# Mutating a nanobody against a Bacillales thioesterase family protein

The target was a thioesterase family protein from Bacillales: MPEVFATGYLVGLLEWACIQAINPHLDFPRELTLGTHINVSHEAATSPGLEVIVRVKLTKVDGRRLEFEVEANDGIEIISRGTHERFVVDAKRFSEKATSKVNG

The starting nanobody, numbered sequentially rather than by an antibody scheme: EVQLVESGGGVVQPGGSLRLSCAASGSDFSLYSVAWYRQAPGKQRELVALILGRRRSYSADSVKGRFTISRVNAKDTVYLQMNSLRPEDTALYYCYMGRLDTYPGPKYWGQGTLVTVSS

A model of the two together, with the target as the first chain:
């Protein structure tokens, strides 16, 4: 079986790129973002060993909601494009809410 | 009800500077994210600059280093300082405010102020 770059891993790279792009513009780590939606294509296969380059662009804000355009290429062609949404949250408040759900 | 009124647009030569202002009324300004968007003819509206909450600003890559967003809460005013203007910066510029403490929540747009960069 050829080993190829999995779509799930691609989604993780796109999300990570968005996180790294926005964190310097927040009161990080008191503020952080949670992924709330992703809509991307995986348009081409990528052989093992190729470097995947991700580009992201913040395109919209709606209060605490952020929308990114995302793109990936493997050095040969564009392999993914789409959108990703993230929500700005207070880290302490989010942690308290998550703990309350489990303990409660 | 919040109303946003932009001003400061005009015609300027390439390399010039303009300062846009957005006056807000009717709300506690500190509870909002504030942003500038722009829309060139035939293009989609694009985010130019943003302040999330109190302190941190963002500028789109196309304007980074040239445009600076700021806010003065005591005056309920958002500013966009635009330096080193280029013809591709020609657009209708909109002020935006979105409520930070709820989602979905109140959001407001100004009417826009026209910036034209031409020789």
């Amino acid at each position: 079986m050829p080993e190829v770059f999995a779509t799930g891993y691609l989604v993780g790279l796109l999300e990570w790129a968005c996180i790294q792009a926005i964190n310097p513009h927040l009161d990080f780590p008191r503020e952080l973002t949670l992924g709330t939606h992703i809509n991307v294509s995986h348009e081409a296969a990528t052989s093992p060993g190729l470097e995947v380059i991700v580009r992201v662009k913040l395109t919209k804000v709606d209060g605490r909601r952020l929308e990114f355009e995302v793109e990936a290429n493997d050095g040969i062609e564009i392999i993914s494009r789409g959108t990703h949404e993230r929500f700005v949250v207070d880290a302490k408040r989010f942690s308290e809410k998550a703990t309350s759900k489990v303990n409660g | 009800e919040v109303q946003l009124v932009e001003s400061g647009g005009g015609v300027v030569q390439p390399g010039g500077s303009l300062r846009l202002s957005c006056a807000a009324s009717g709300s506690d300004f500190s509870l909002y994210s504030v942003a500038w968007y722009r829309q060139a003819p035939g293009k989609q509206r694009e985010l130019v600059a943003l302040i999330l909450g109190r302190r941190r600003s963002y500028s789109a890559d196309s304007v980074k280093g040239r445009f600076t967003i700021s806010r003065v809460n005591a005056k309920d005013t958002v500013y966009l300082q635009m330096n080193s203007l280029r013809p591709e910066d020609t657009a209708l510029y909109y002020c935006y405010m979105g409520r930070l403490d709820t989602y979905p929540g109140p959001k407001y747009w100004g009417q826009g102020t026209l910036v034209t960069v031409s020789s």

Every structure and every effect on binding described here was computed, and none was measured.

## 1. Tyr96 to Val, Lys107 to His

In the nanobody's CDR3, Tyr96 lay against target Val61 and hydrogen-bonded to the backbone of Val61 and Gly63, while Lys107 formed a salt bridge with target Asp62. Replacing both was predicted to weaken binding, and the starting design remained the baseline.

No reliable pose emerged. Valine has no hydroxyl and histidine is mostly uncharged, so either mutation could have removed a polar anchor.

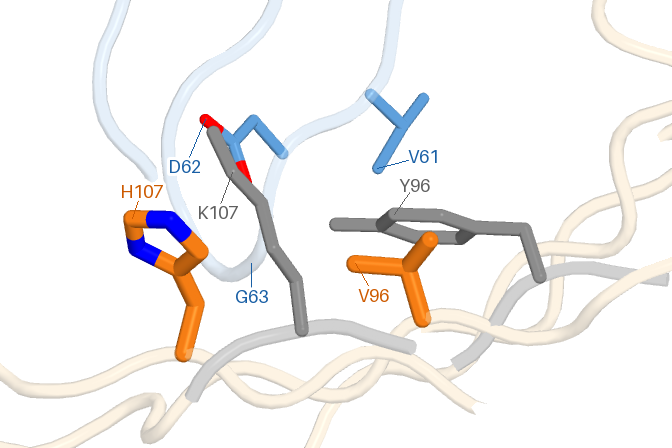
Tyr96 to Val and Lys107 to His by target Val61, Asp62 and Gly63, with old side chains gray, new ones orange and target residues blue. Throughout, dashed lines are the polar contacts of just the one model drawn; the discussion ignores those that don't recur across predictions.

## 2. Leu52 to Trp, Tyr103 to Val

Leu52 in CDR2 touched target Leu66. Tyr103 in CDR3 covered target Asp62, Arg65 and Phe87, with a hydrogen bond to Arg65. This variant was a poorer predicted binder and was dropped.

Its placement was uncertain. Tryptophan may have been too bulky for the leucine's space, though the smaller side chain at 103 could also have contributed.

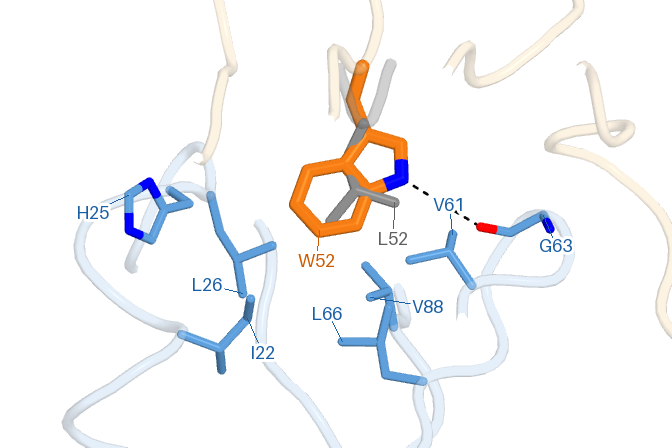
Leu52 to Trp, with target residues including Ile22, Leu26, Val61 and Leu66.

## 3. Tyr58 to Gly, Arg99 to Tyr

The CDR2 residue Tyr58 rested against the target's His25 and Leu58, whereas Arg99 in CDR3 only grazed target Gly63 and Arg64. The predicted effect was negative, so the baseline stayed.

The complex could not be modelled with confidence. Losing the ring at 58 seemed the likelier cause, since glycine leaves nothing to fill that space and loosens the backbone.

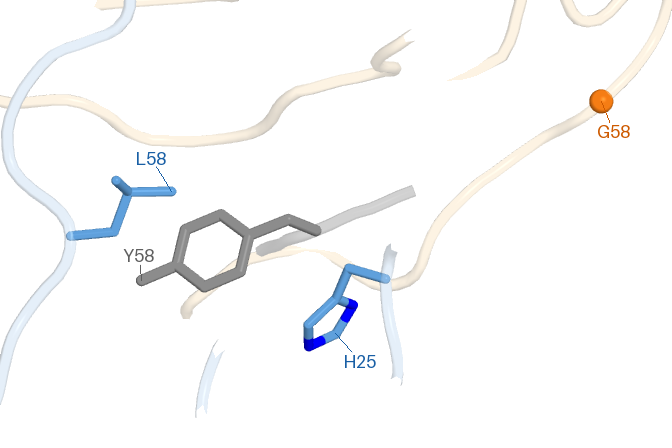
Tyr58 to Gly by target His25 and Leu58, with the variant superposed on the earlier design's pose.

## 4. Ser57 to Pro, Thr102 to Lys

Ser57 in CDR2 hydrogen-bonded through its backbone to target His25, and Thr102 in CDR3 brushed target Arg64. The pair was predicted to strengthen binding and became the baseline.

Pro57 kept the backbone bond, and Lys102 stayed peripheral. Nearby, the nanobody's Arg55 gained contact with target Leu26, its Arg56 let go of the Leu26 backbone and eased away from His25, and its Leu52 left target Leu66. Proline may have stiffened CDR2 in a useful shape, but the mutations were not tested separately.

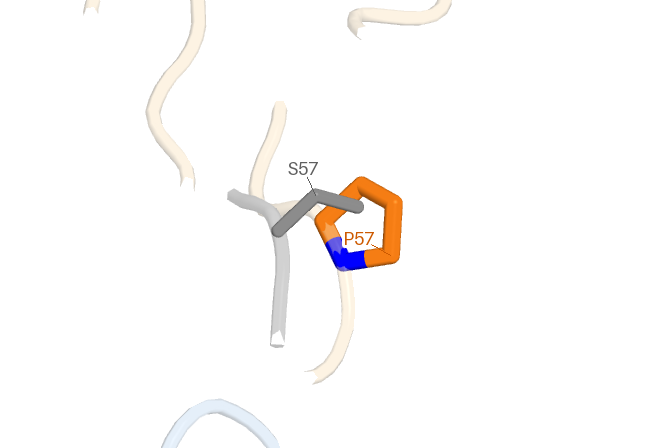
Ser57 to Pro, with no target residue close enough to be drawn.

## 5. Tyr58 to Arg, Leu100 to Ile

Tyr58 still sat against target His25 and Leu58. Leu100 in CDR3 touched target Arg64 and hydrogen-bonded to it through the backbone. The variant was predicted to bind worse and was set aside.

There was no dependable pose to inspect. A flexible, charged arginine probably substituted poorly for a ring beside a leucine, and isoleucine's branching near the backbone may have disturbed CDR3.

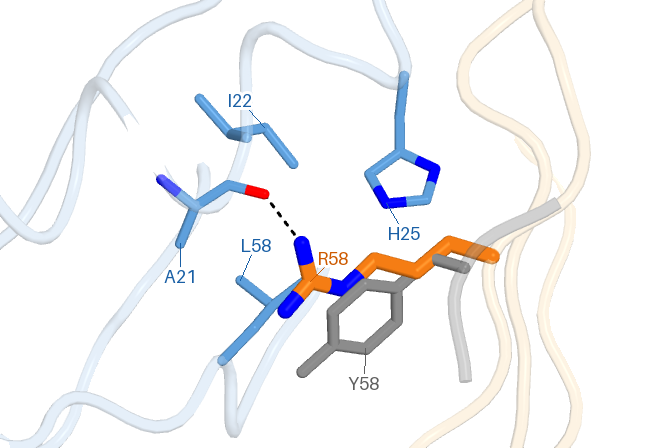
Tyr58 to Arg among target Ala21, Ile22, His25 and Leu58.

## 6. Lys102 to Ser, Tyr103 to Phe

Lys102 made only glancing contact with target Arg64, while Tyr103 lay across target Asp62, Arg65 and Phe87. These mutations were predicted to weaken binding and were not kept.

Ser102 was just as peripheral. Phe103 retained Arg65 and Phe87 but lost Asp62, and the nanobody's Leu52 regained target Leu66. Such modest shifts did not clearly explain the result.

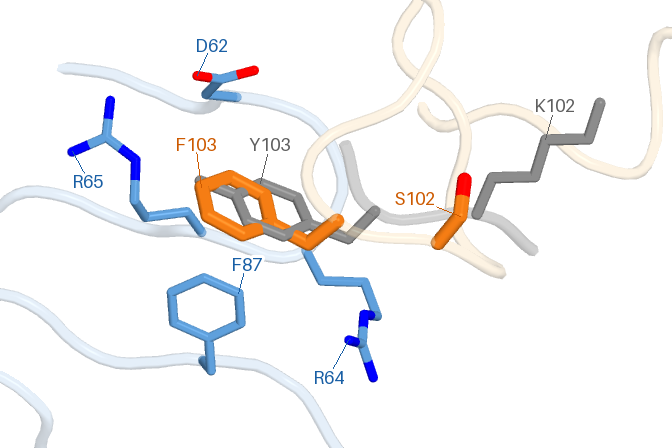
Tyr103 to Phe and Lys102 to Ser near target Asp62, Arg64, Arg65 and Phe87.

## 7. Arg56 to Lys, Gly98 to Ser

Arg56 in CDR2 now only skimmed target Pro24 and His25, and Gly98 in CDR3 had no consistent contact. The variant was predicted to bind far better and took over as the baseline.

Lys56 remained marginal, but Ser98 settled against target Asp62 and hydrogen-bonded to the backbone of target Gly63, a bond the nanobody's Tyr96 gave up. A small hydroxyl side chain suits an exposed loop backbone, which made serine the more plausible contributor, although it was never isolated.

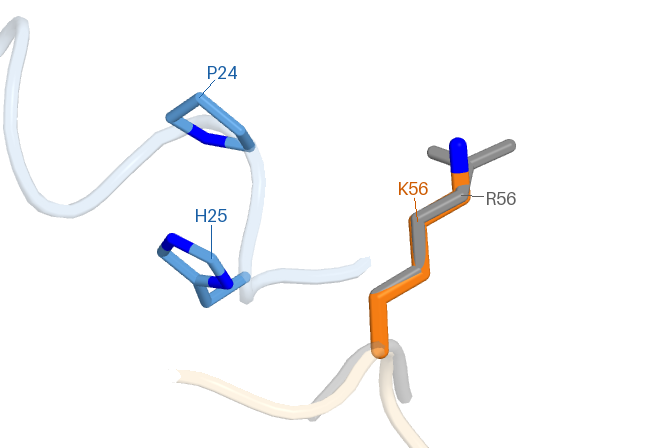
Arg56 to Lys beside target Pro24 and His25.

## 8. Arg55 to His, Tyr96 to His

Arg55 in CDR2 ran along target His25, Leu26 and Asp27 and formed a salt bridge with target Glu31. Tyr96 touched target Val61 and hydrogen-bonded to its backbone. The double histidine variant was a poorer predicted binder, leaving the baseline unchanged.

His55 kept Leu26 and Asp27 but lost His25, and offered Glu31 a hydrogen bond in place of the salt bridge. His96 scarcely reached Val61. Histidine was probably too short at both sites.

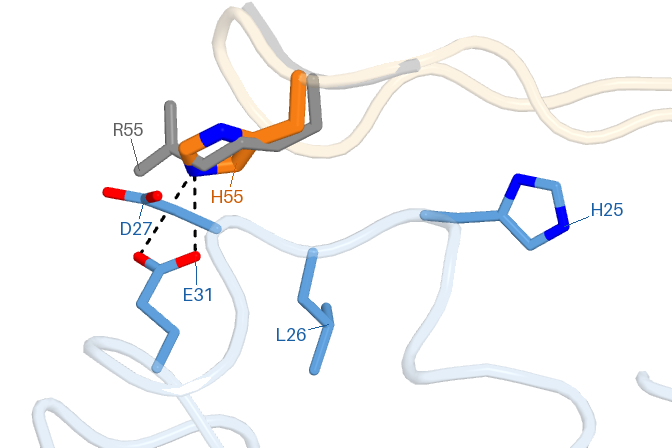
Arg55 to His by target His25, Leu26, Asp27 and Glu31.

## 9. Arg99 to Met, Tyr103 to Phe

Arg99 sat at the fringe of target Gly63 and Arg64, and Tyr103 covered target Asp62, Arg65 and Phe87. Predicted binding was essentially unchanged, and the baseline was retained.

Phe103 kept the same partners and Met99 grazed Gly63, suggesting that neither the hydroxyl nor the charge was essential. Target Arg64 gained a salt bridge with the nanobody's Asp101 but also came near its like-charged Arg55, effects that may have cancelled.

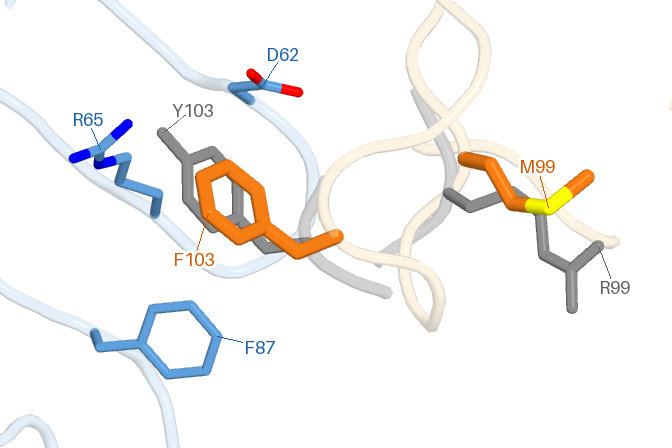
Tyr103 to Phe and Arg99 to Met, with target Asp62, Arg65 and Phe87.

## 10. Arg55 to His, Tyr103 to Ile

Arg55 paired with target Glu31 beside the His25 to Asp27 loop, while Tyr103 spanned target Asp62, Arg65 and Phe87. The predicted effect was strongly negative, and the variant was discarded.

His55 again traded the salt bridge for a hydrogen bond, and Ile103 reached only Phe87. Both variants carrying His55 had now fallen behind, hinting that the charge mattered, though neither changed it alone.

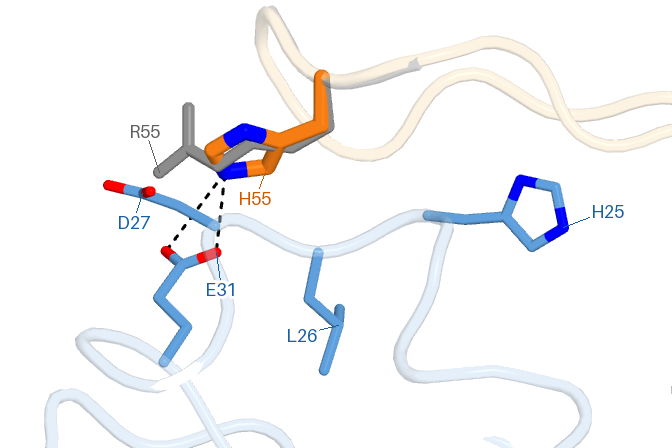
Arg55 to His with target His25, Leu26, Asp27 and Glu31.

## 11. Arg55 to Tyr, Tyr58 to Ser

These CDR2 residues both touched target His25, with Arg55 also bridging to target Glu31 and Tyr58 meeting target Leu58. Mutating them was predicted to weaken binding greatly, so the baseline stood.

The prediction gave no trustworthy arrangement. Removing a positive charge and a broad packing surface together probably undermined the hold of CDR2.

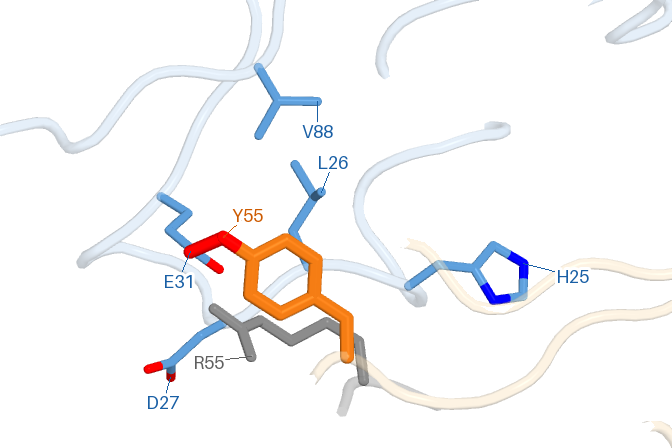
Arg55 to Tyr among target His25, Leu26, Asp27, Glu31 and Val88.

## 12. Tyr58 to His, Leu100 to Thr

Tyr58 leaned on target His25 and Leu58, and Leu100 shared a backbone-to-backbone hydrogen bond with target Arg64. The result was a much poorer predicted binder and was not carried forward.

Its pose was unresolved. The smaller, more polar histidine may have matched target Leu58 badly, while threonine, like isoleucine, branches close to the backbone and could have strained CDR3.

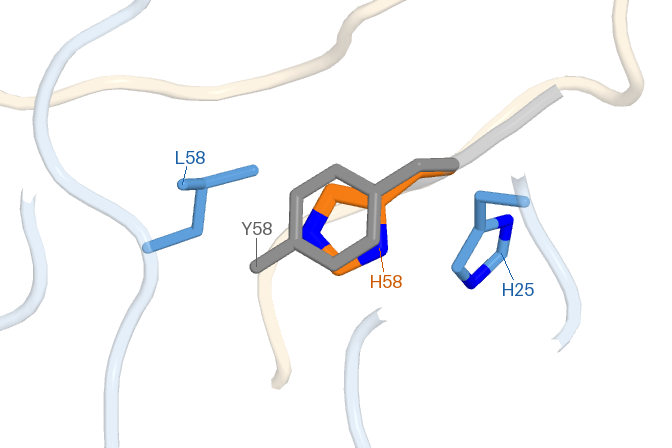
Tyr58 to His next to target His25 and Leu58.

## 13. Leu50 to Lys, Leu100 to Ile

Leu50 in CDR2 made hydrophobic contact with target Val61, and Leu100 held its backbone bond to target Arg64. This variant was predicted to bind far worse, and the baseline stayed in place.

Again no convincing complex formed. Putting a charge against valine was probably costly, although Ile100 had appeared in an earlier setback and could have shared the blame.

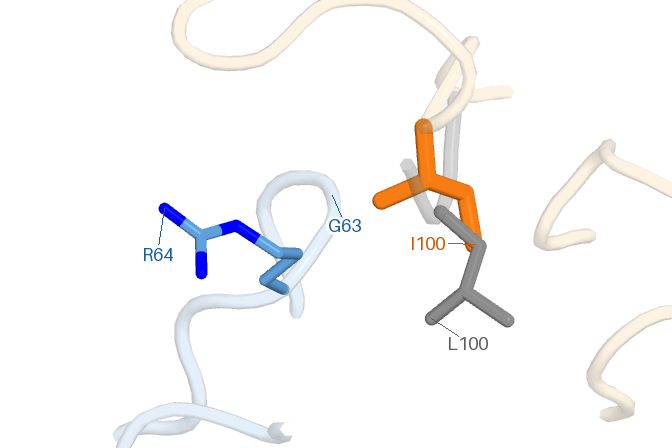
Leu100 to Ile by target Gly63 and Arg64, with the variant superposed on the earlier design's pose.

## 14. Leu50 to Val, Tyr103 to Asn

Leu50 touched target Val61, and Tyr103 lay over target Asp62, Arg65 and Phe87. The predicted effect was about neutral, so neither mutation was adopted.

Val50 preserved the hydrophobic contact, while Asn103 kept only Phe87. The nanobody's Leu52 picked up target Val61 and its Tyr58 hydrogen-bonded to the backbone of target Leu58, though its framework Glu46 lost a salt bridge to target Lys57. The gains may have offset the losses, and a ring at 103 appeared dispensable.

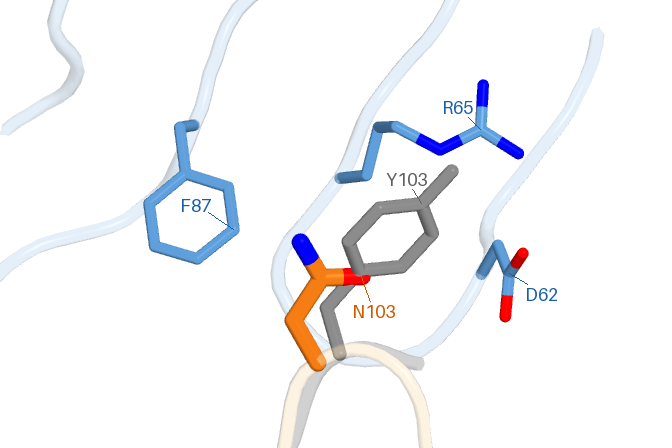
Tyr103 to Asn near target Asp62, Arg65 and Phe87.

## 15. Tyr96 to Pro, Tyr103 to Asp

Tyr96 gripped target Val61 through packing and a hydrogen bond to its backbone, while Tyr103 met target Asp62, Arg65 and Phe87. Replacing the two tyrosines was predicted to weaken binding, and both were retained.

Pro96 made no lasting contact, and Asp103 turned to a salt bridge with target Arg64. The salt bridges from nanobody Glu46 to target Lys57 and from nanobody Lys107 to target Asp62 disappeared. The new charge pair apparently could not repay those losses.

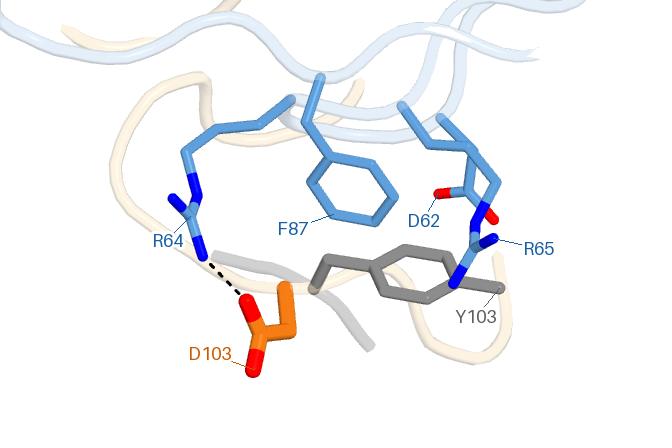
Tyr103 to Asp with target Asp62, Arg64, Arg65 and Phe87.

## 16. Leu100 to Phe, Lys107 to Arg

Leu100 was linked backbone to backbone with target Arg64, and Lys107 formed a salt bridge with target Asp62. The variant was a better predicted binder and became the baseline.

Phe100 lay against Arg64 in place of the backbone bond, and Arg107 preserved the salt bridge. Aromatic rings pair well with arginine, and arginine can engage a carboxylate broadly, so either mutation could have helped. The gain came despite nanobody Leu52, Arg55 and Ser98 losing contact with target Ile22, Asp27 and Asp62, respectively.

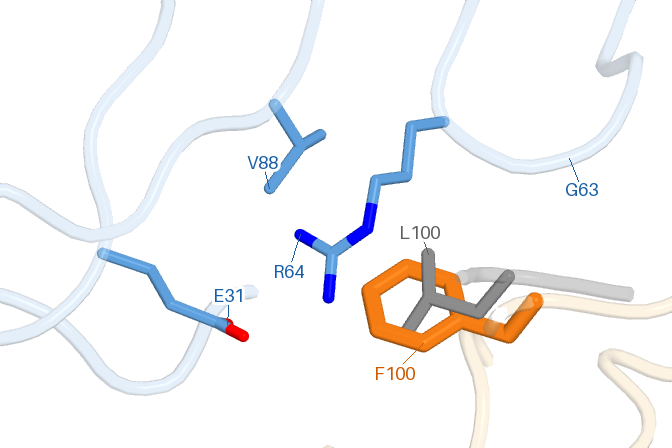
Leu100 to Phe among target Glu31, Gly63, Arg64 and Val88.

## 17. Tyr96 to Arg, Phe100 to Arg

Tyr96 held target Val61 and its backbone, and Phe100 rested on target Arg64. The predicted effect of the two arginines was strongly negative, and they were rejected.

Arg96 abandoned Val61 for a salt bridge with target Asp62, while Arg100 only skirted target Gly63 and Arg64, possibly repelled by the latter. The side contacts lost in variant 16 returned, but seemingly counted for less than the two rings.

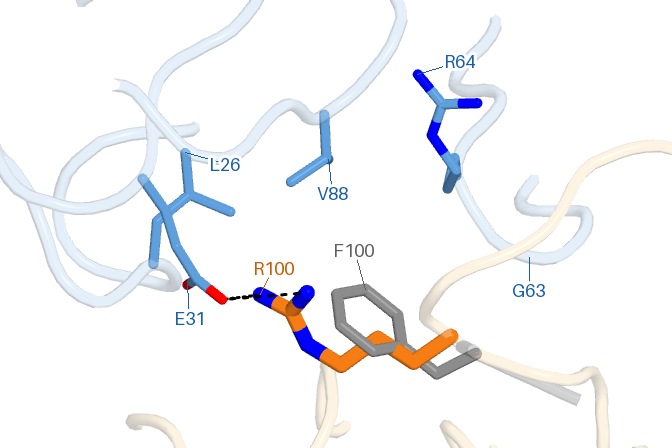
Phe100 to Arg with target Leu26, Glu31, Gly63, Arg64 and Val88.

## 18. Arg55 to Lys, Tyr58 to Ile

Arg55 touched target His25 and Leu26 and paired with target Glu31, while Tyr58 contacted target His25 and Leu58. This variant was predicted to bind much worse, leaving the baseline as it was.

Lys55 kept those contacts, salt bridge included, and added target Asp27. Ile58 lost target Leu58, and the nanobody's Tyr96 stopped packing against target Val61. That pointed toward position 58, where hydrophobicity alone may not have replaced tyrosine's reach.

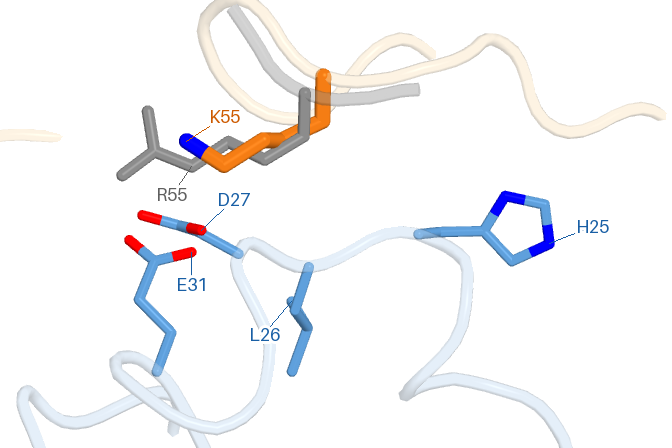
Arg55 to Lys by target His25, Leu26, Asp27 and Glu31.

## 19. Lys102 to Asn, Tyr103 to Val

Lys102 lightly touched target Gly63. Tyr103 covered target Asp62, Arg65 and Phe87, hydrogen-bonding to Arg65. Predicted binding stayed about level, and the baseline was kept.

Asn102 had no persistent contact, while Val103 shifted to target Gly63 and Arg64 and still met Phe87. This tolerance suggested that Trp52 had been the larger problem in variant 2, although the background differed.

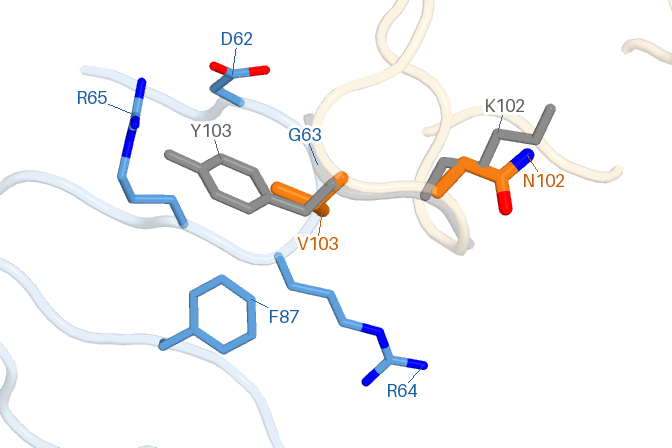
Tyr103 to Val and Lys102 to Asn near target Asp62, Gly63, Arg64, Arg65 and Phe87.

## The final design and what the target favors

Variant 16 was the best overall, carrying Lys56, Pro57, Ser98, Phe100, Lys102 and Arg107. It was predicted to bind far better than the start, with a confidently modelled interface.

Its sequence was: EVQLVESGGGVVQPGGSLRLSCAASGSDFSLYSVAWYRQAPGKQRELVALILGRRKPYSADSVKGRFTISRVNAKDTVYLQMNSLRPEDTALYYCYMSRFDKYPGPRYWGQGTLVTVSS

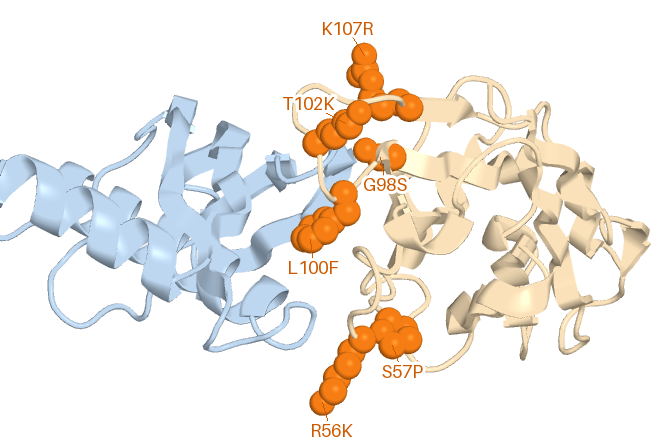
The final complex, with the target pale blue, the nanobody pale orange and side chains that differ from the start as orange spheres.

The predictions favored a close fit along the target's Leu58 to Leu66 stretch. Framework Tyr37 and CDR3 Tyr96 hydrogen-bonded to the backbone of target Val61, while nanobody Leu47, Leu50 and Leu52 supplied aliphatic contacts to target Leu58 and Thr59, Val61, and Leu66, respectively. At the turn in that stretch, the preferred CDR3 offered a small hydroxyl at 98 for target Gly63, an aromatic ring at 100 for target Arg64 and a positive charge at 107 for target Asp62.

Around target His25, the predictions favored tyrosine at nanobody position 58, proline at 57 and a long, positive side chain at 55 to reach target Glu31. Nanobody positions 99, 102 and 103 looked more permissive, with 103 touching target Phe87 in each neutral variant.

Since mutations always came in pairs, individual preferences remained inferences. Still, every variant that replaced Tyr58 or Tyr96 was predicted to bind worse. The predictions also argued against a charge at 50, great bulk at 52, losing the charge at 55, and isoleucine, threonine or arginine at 100.